The target is an AraC family transcriptional regulator from unclassified Actinomycetota, possibly just one domain of it.

Target sequence: MPEVNPHLEVMPAWVRAGIRVQVPMAELHETFGPIYEKVSNAVTAGGGDIIGPAYACYFGEPTDIIDVEIGFGISAPIVSDELTVTQVPSAEVVVGTHIGPYEQLEDSYEKLVPWMVTNDIDLADHMYELYDTMPGDDPAGPITRLVFPMR

Starting minibinder: RRSRRTILLVLFFLLLHLFQDMMEDPDYDPDKMEEFEEEMEELADEDDDDEKAEKYAEVIDDVREYHRRRRRR

Every structure here is a computed model, and every effect on binding is predicted from those models rather than measured.

Q: In the binder's first helix, Ile7 touches the target's Val113 and Val117, and Phe13 touches its Tyr58, Tyr109 and Met127. Binder Ala44, in the second helix, meets target Thr63. What does I7Y/F13Y/A44I do?

A: Predicted affinity decreases, so the starting design remains the template, the best so far on which each step builds. Both tyrosines keep the old partners and Ile44 also reaches target Asp64, but binder Val10 loses target Phe148. The added bulk may shift the fit, though no single edit can be blamed.

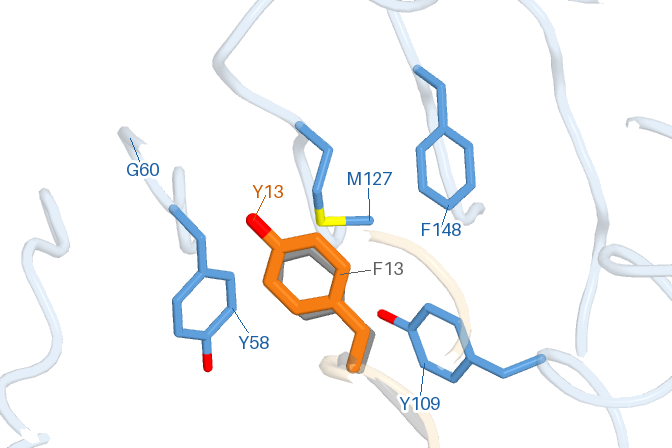
F13Y near target Tyr58, Tyr109 and Met127, with the old side chain gray, the new one orange and target residues blue. In every panel, a dashed line is a polar contact in that particular model; the discussion ignores those that don't recur across predictions.

Q: Arg64, in the binder's third helix, forms a salt bridge with target Glu110. How does R64Y fare?

A: It brings a predicted loss and is dropped. Tyrosine hydrogen-bonds to Glu110, but a neutral hydroxyl is probably a poorer partner for this acidic patch than a positive charge.

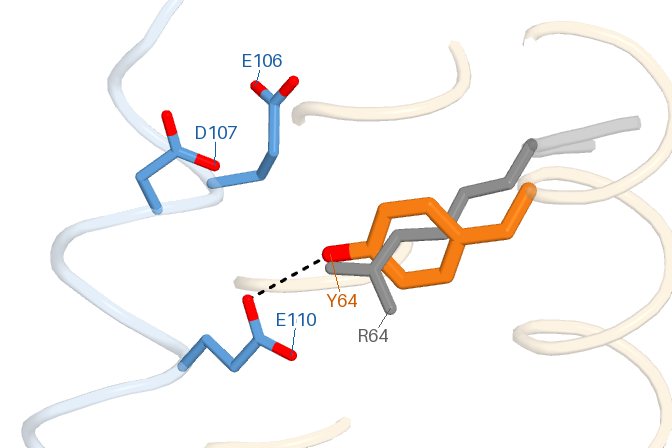
R64Y beside target Glu106, Asp107 and Glu110.

Q: Binder His17, in the first helix, rests against target Leu105 and Tyr109 and hydrogen-bonds to Glu129. What follows from H17F?

A: Predicted affinity decreases sharply, and the template stands. The model cannot place this variant reliably, so its contacts are unknown. Phenylalanine has no side-chain hydrogen-bond donor and may leave Glu129 covered without a partner.

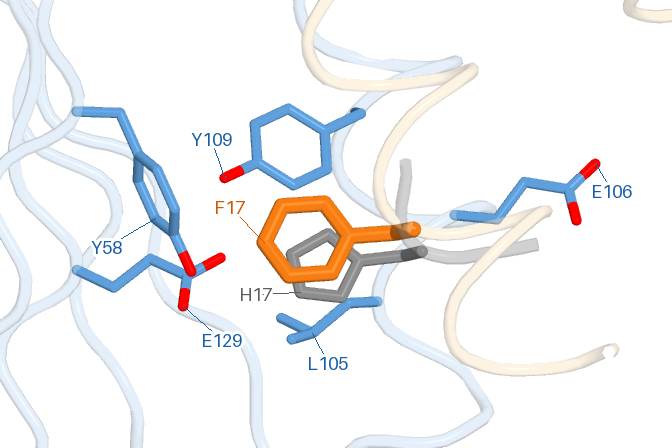
H17F with target Leu105, Tyr109 and Glu129.

Q: On the same helix, binder Val10 sits among target Tyr109, Val113, Met116 and Phe148. What is the effect of V10S?

A: The edit is predicted to be harmful and is not kept. The binding pose becomes uncertain, but a small, polar serine would plausibly fill this hydrophobic pocket poorly.

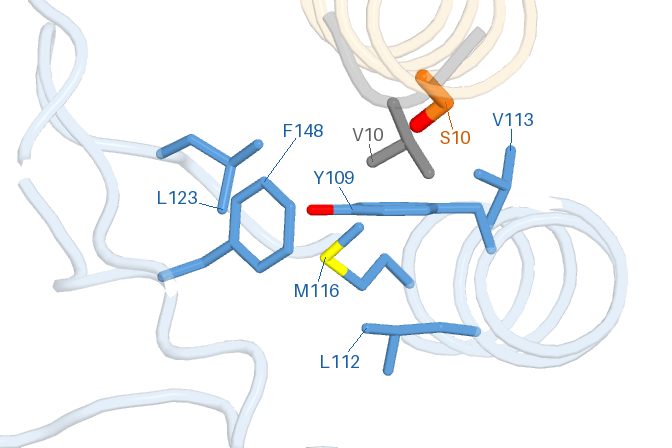
V10S among target Tyr109, Val113, Met116 and Phe148.

Q: Binder Leu16, also in the first helix, contacts target Met25, Leu28 and Tyr58. What happens with L16V?

A: The variant is predicted to bind more weakly and is set aside. Again there is no dependable pose to inspect. Valine is hydrophobic but shorter, and may not reach the same partners.

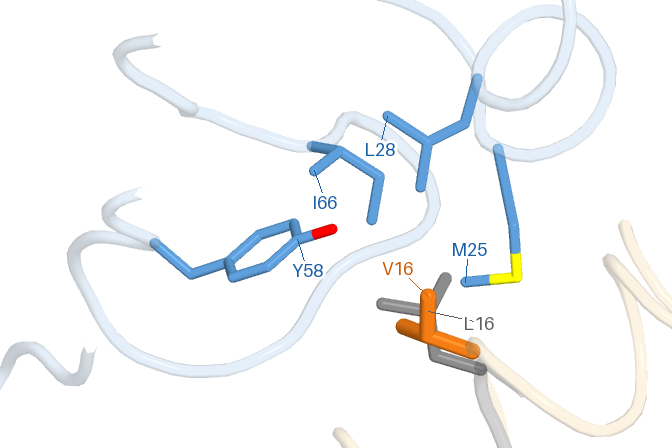
L16V near target Met25, Leu28 and Tyr58.

Q: Binder Ile7 lies against Val113 and Val117 on a target helix. What does I7V do?

A: Predicted affinity increases, and this becomes the template. Val7 touches only Val113, and binder Arg2 loses its salt bridge to target Asp122, so the contacts do not explain the gain. A smaller side chain might let the helix settle more comfortably.

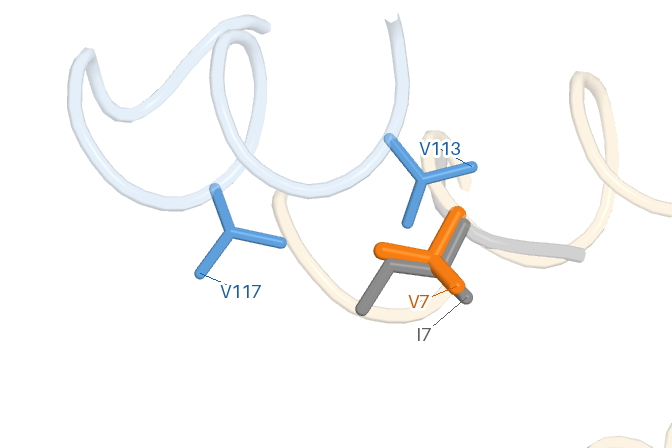
I7V facing target Val113 and Val117.

Q: Along the binder's first helix, Arg2 touches target Asp122, while Gln20 touches target Leu28 and hydrogen-bonds to the backbone of Met25 and His29. Binder Asp21 meets target Glu103 and lies close to the like-charged Glu106. How does R2K/Q20M/D21N compare?

A: The result is a predicted gain, and all three edits join the template. Lys2 stays against Asp122, Met20 trades the hydrogen bonds for packing against Leu28 and His29, and Asn21 hydrogen-bonds to the backbone of Glu103. Less charge repulsion and more nonpolar contact could both help, but their shares cannot be separated.

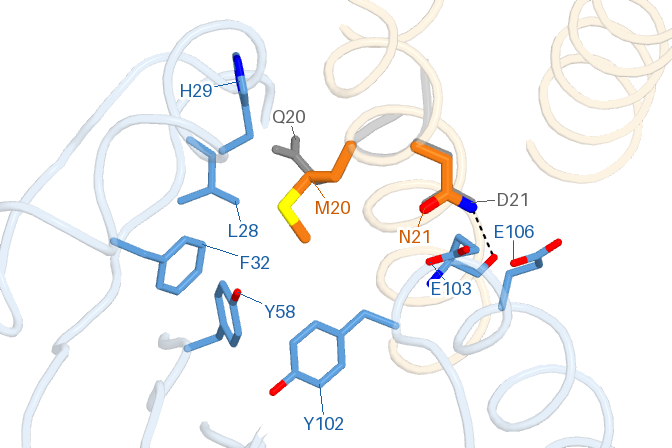
Q20M/D21N with target Leu28, His29, Glu103 and Glu106.

Q: Binder Arg5 now forms a salt bridge with target Glu61 but is also near Arg151. Binder Leu14 touches target Glu106 and Glu110, and binder Glu41, in the second helix, lies against the like-charged target Asp64. What comes of R5L/L14I/E41D?

A: Together they are predicted to be harmful, and none is kept. Leu5 has no lasting target contact, Ile14 adds Tyr109, and Asp41 stops packing against Asp64 while keeping its charge nearby. The lost salt bridge is one possible cause.

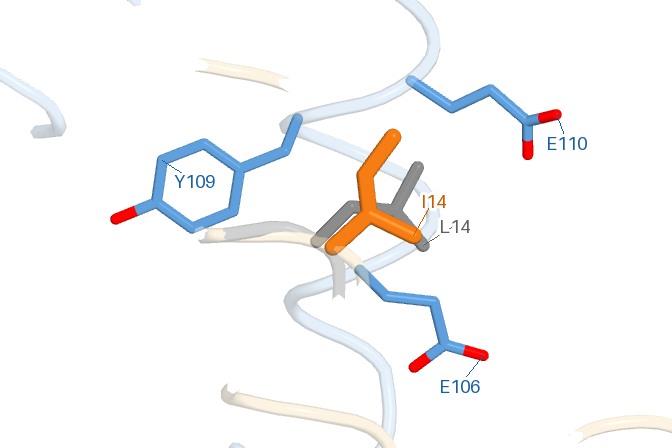
L14I beside target Glu106, Tyr109 and Glu110.

Q: Binder His17 hydrogen-bonds to target Glu129, binder Met23 touches target Ala26 and His29, and binder Arg64 pairs with target Glu110. What does H17E/M23L/R64K do?

A: There is a large predicted loss, so the template is unchanged. Leu23 and Lys64 preserve the old contacts, whereas Glu17 replaces the hydrogen bond with a negative charge next to Glu129. That repulsion is the likeliest cause, although this step does not isolate it.

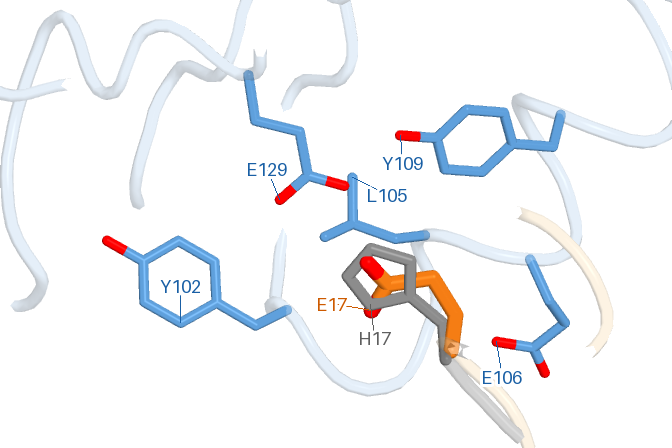
H17E near target Leu105, Glu106, Tyr109 and Glu129.

Q: Phe12, in the binder's first helix, spans target Met25, Pro62 and Ile66. How does F12V fare?

A: Predicted affinity decreases, and Phe12 stays. Valine reaches only Pro62. Binder Phe13 and Glu37 pick up contacts nearby, but these apparently do not replace a ring broad enough to cover the whole hydrophobic patch.

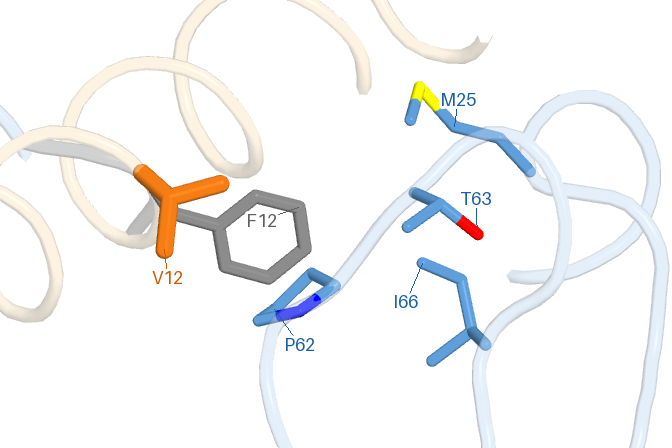
F12V with target Met25, Pro62 and Ile66.

Q: Near the start of that helix, binder Thr6 touches target Met116, Ile121 and Leu123 and hydrogen-bonds to the backbone of Ile121. What is the effect of T6N?

A: This variant is predicted to bind more tightly and becomes the template. Asn6 keeps the hydrogen bond and the contacts with Met116 and Leu123. Binder Lys2 now also touches target Asp120 and Ile121, and its backbone hydrogen-bonds to Asp120. The gain may come from the helix tip sitting closer to this target loop.

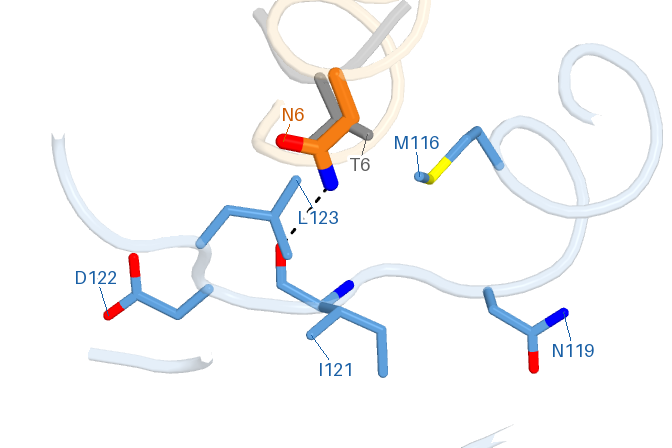
T6N beside target Met116, Ile121 and Leu123.

Q: Met40, in the binder's second helix, leans against target Met25. What happens with M40L?

A: The edit is predicted to be harmful and is discarded. Leucine still touches Met25, so the contacts offer no clear reason. The longer, more flexible methionine may simply fit better.

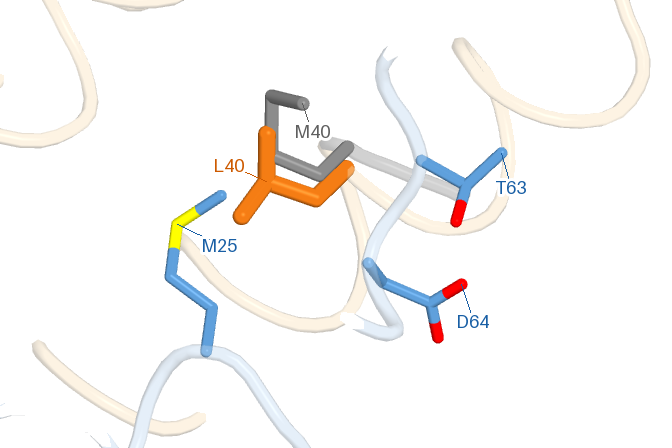
M40L near target Met25, Thr63 and Asp64.

Q: Binder Phe13 sits against target Tyr58, Tyr109 and Met127. What does F13I do?

A: It gives a predicted loss, and the template keeps Phe13. Isoleucine meets the same residues, but binder Lys2 loses its contacts with target Asp120 and Ile121. A flat ring probably suits this tyrosine-lined site better than a branched side chain, which may nudge the helix out of place.

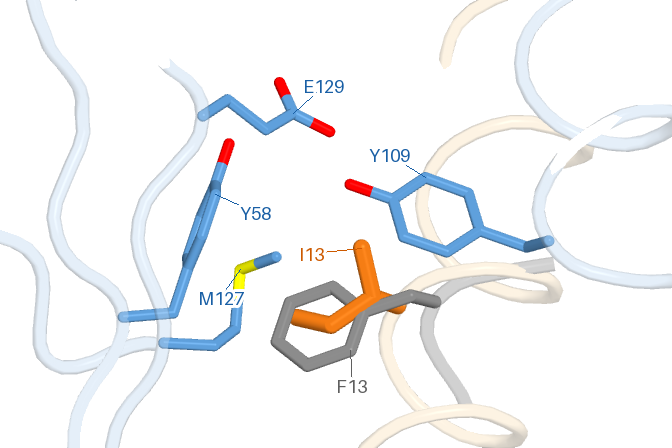
F13I among target Tyr58, Tyr109 and Met127.

Q: In the binder's second helix, Glu37 only grazes target Ala26, and Met40 touches target Met25. Binder Arg69, in the third helix, has no persistent target contact. How does E37L/M40L/R69E compare?

A: The variant is predicted to bind much more weakly and is dropped. None of the new residues holds a contact with the target, and binder Met33 loses target Ala26, suggesting that the second helix shifts. M40L alone gives a smaller predicted loss, so the other edits probably contribute, perhaps by altering the binder's own packing or charge.

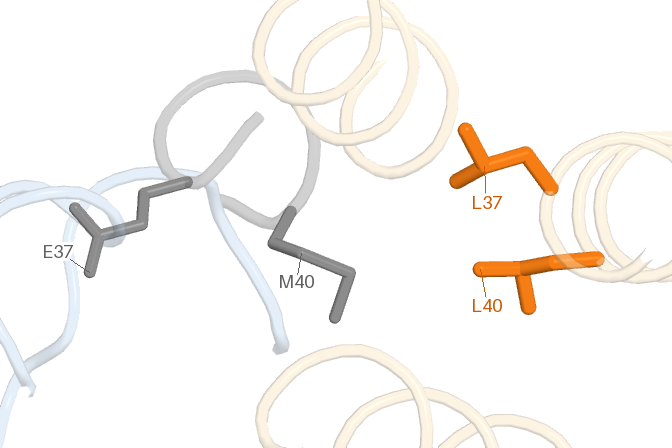
E37L/M40L, with the old binder overlaid on the new pose and no target residue near enough to draw.

Q: In the template, binder His17 touches target Leu105, Glu106 and Tyr109 and hydrogen-bonds to Glu129. What follows from H17R?

A: Predicted affinity is essentially unchanged, and the template keeps histidine. Arginine retains the packing, forms a salt bridge with Glu129 and hydrogen-bonds to target Tyr131. The cost of confining a long, charged side chain may offset these bonds. Histidine and arginine can both donate a hydrogen bond to Glu129, which may be what phenylalanine and glutamate lack.

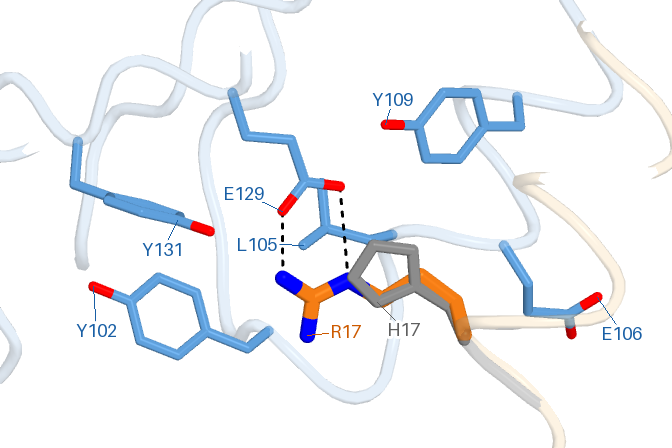
H17R with target Tyr109, Glu129 and Tyr131.

Q: Binder Glu41 touches target Asp64, placing two negative charges together. What does E41V do?

A: It is predicted to be harmless but no better, and is not carried forward. Valine keeps the contact without the charge, while binder Ser3 loses target Asp120. Water may already screen the repulsion, leaving little to gain.

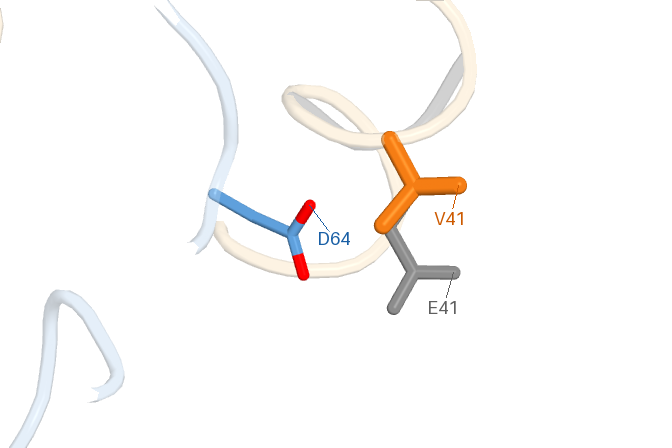
E41V next to target Asp64.

The best design overall carries R2K/T6N/I7V/Q20M/D21N. It has a confidently modelled interface and a large predicted gain over the start.

Final minibinder: RKSRRNVLLVLFFLLLHLFMNMMEDPDYDPDKMEEFEEEMEELADEDDDDEKAEKYAEVIDDVREYHRRRRRR

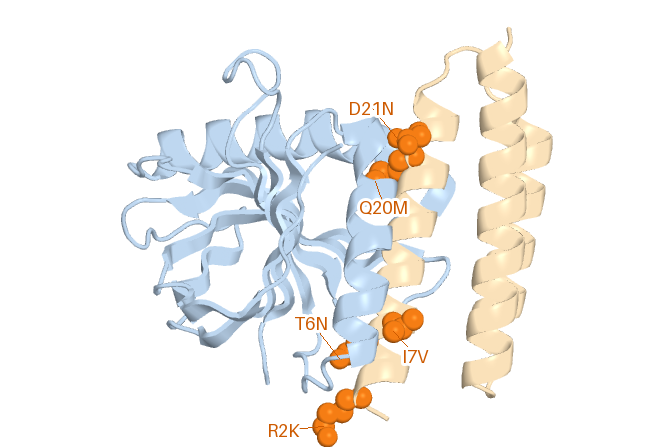
The whole final complex, with the target pale blue, the binder pale orange and the side chains that differ from the start as orange spheres.

The predictions favor a binder whose first helix carries most of the interface on a well-fitted hydrophobic face. That means Val10 in the pocket by target Tyr109, Val113 and Met116, Phe12 across target Met25, Pro62 and Ile66, Phe13 between target Tyr58 and Tyr109, and Leu16 reaching target Leu28. Binder position 17 needs a hydrogen-bond donor for target Glu129, either histidine or arginine.

Around this core, the models prefer a compact valine at binder position 7 and asparagine at 6, bonded to the backbone of target Ile121. Lys2, Met20 and a neutral Asn21 are favored as a group. The binder's other helices add support through Met40 against target Met25 and the positive Arg64 beside target Glu106 and Glu110.

The predictions argue against shrinking the core hydrophobic side chains, making binder position 10 polar, putting a nonpolar or acidic residue opposite target Glu129, and giving up the salt bridge to target Glu110.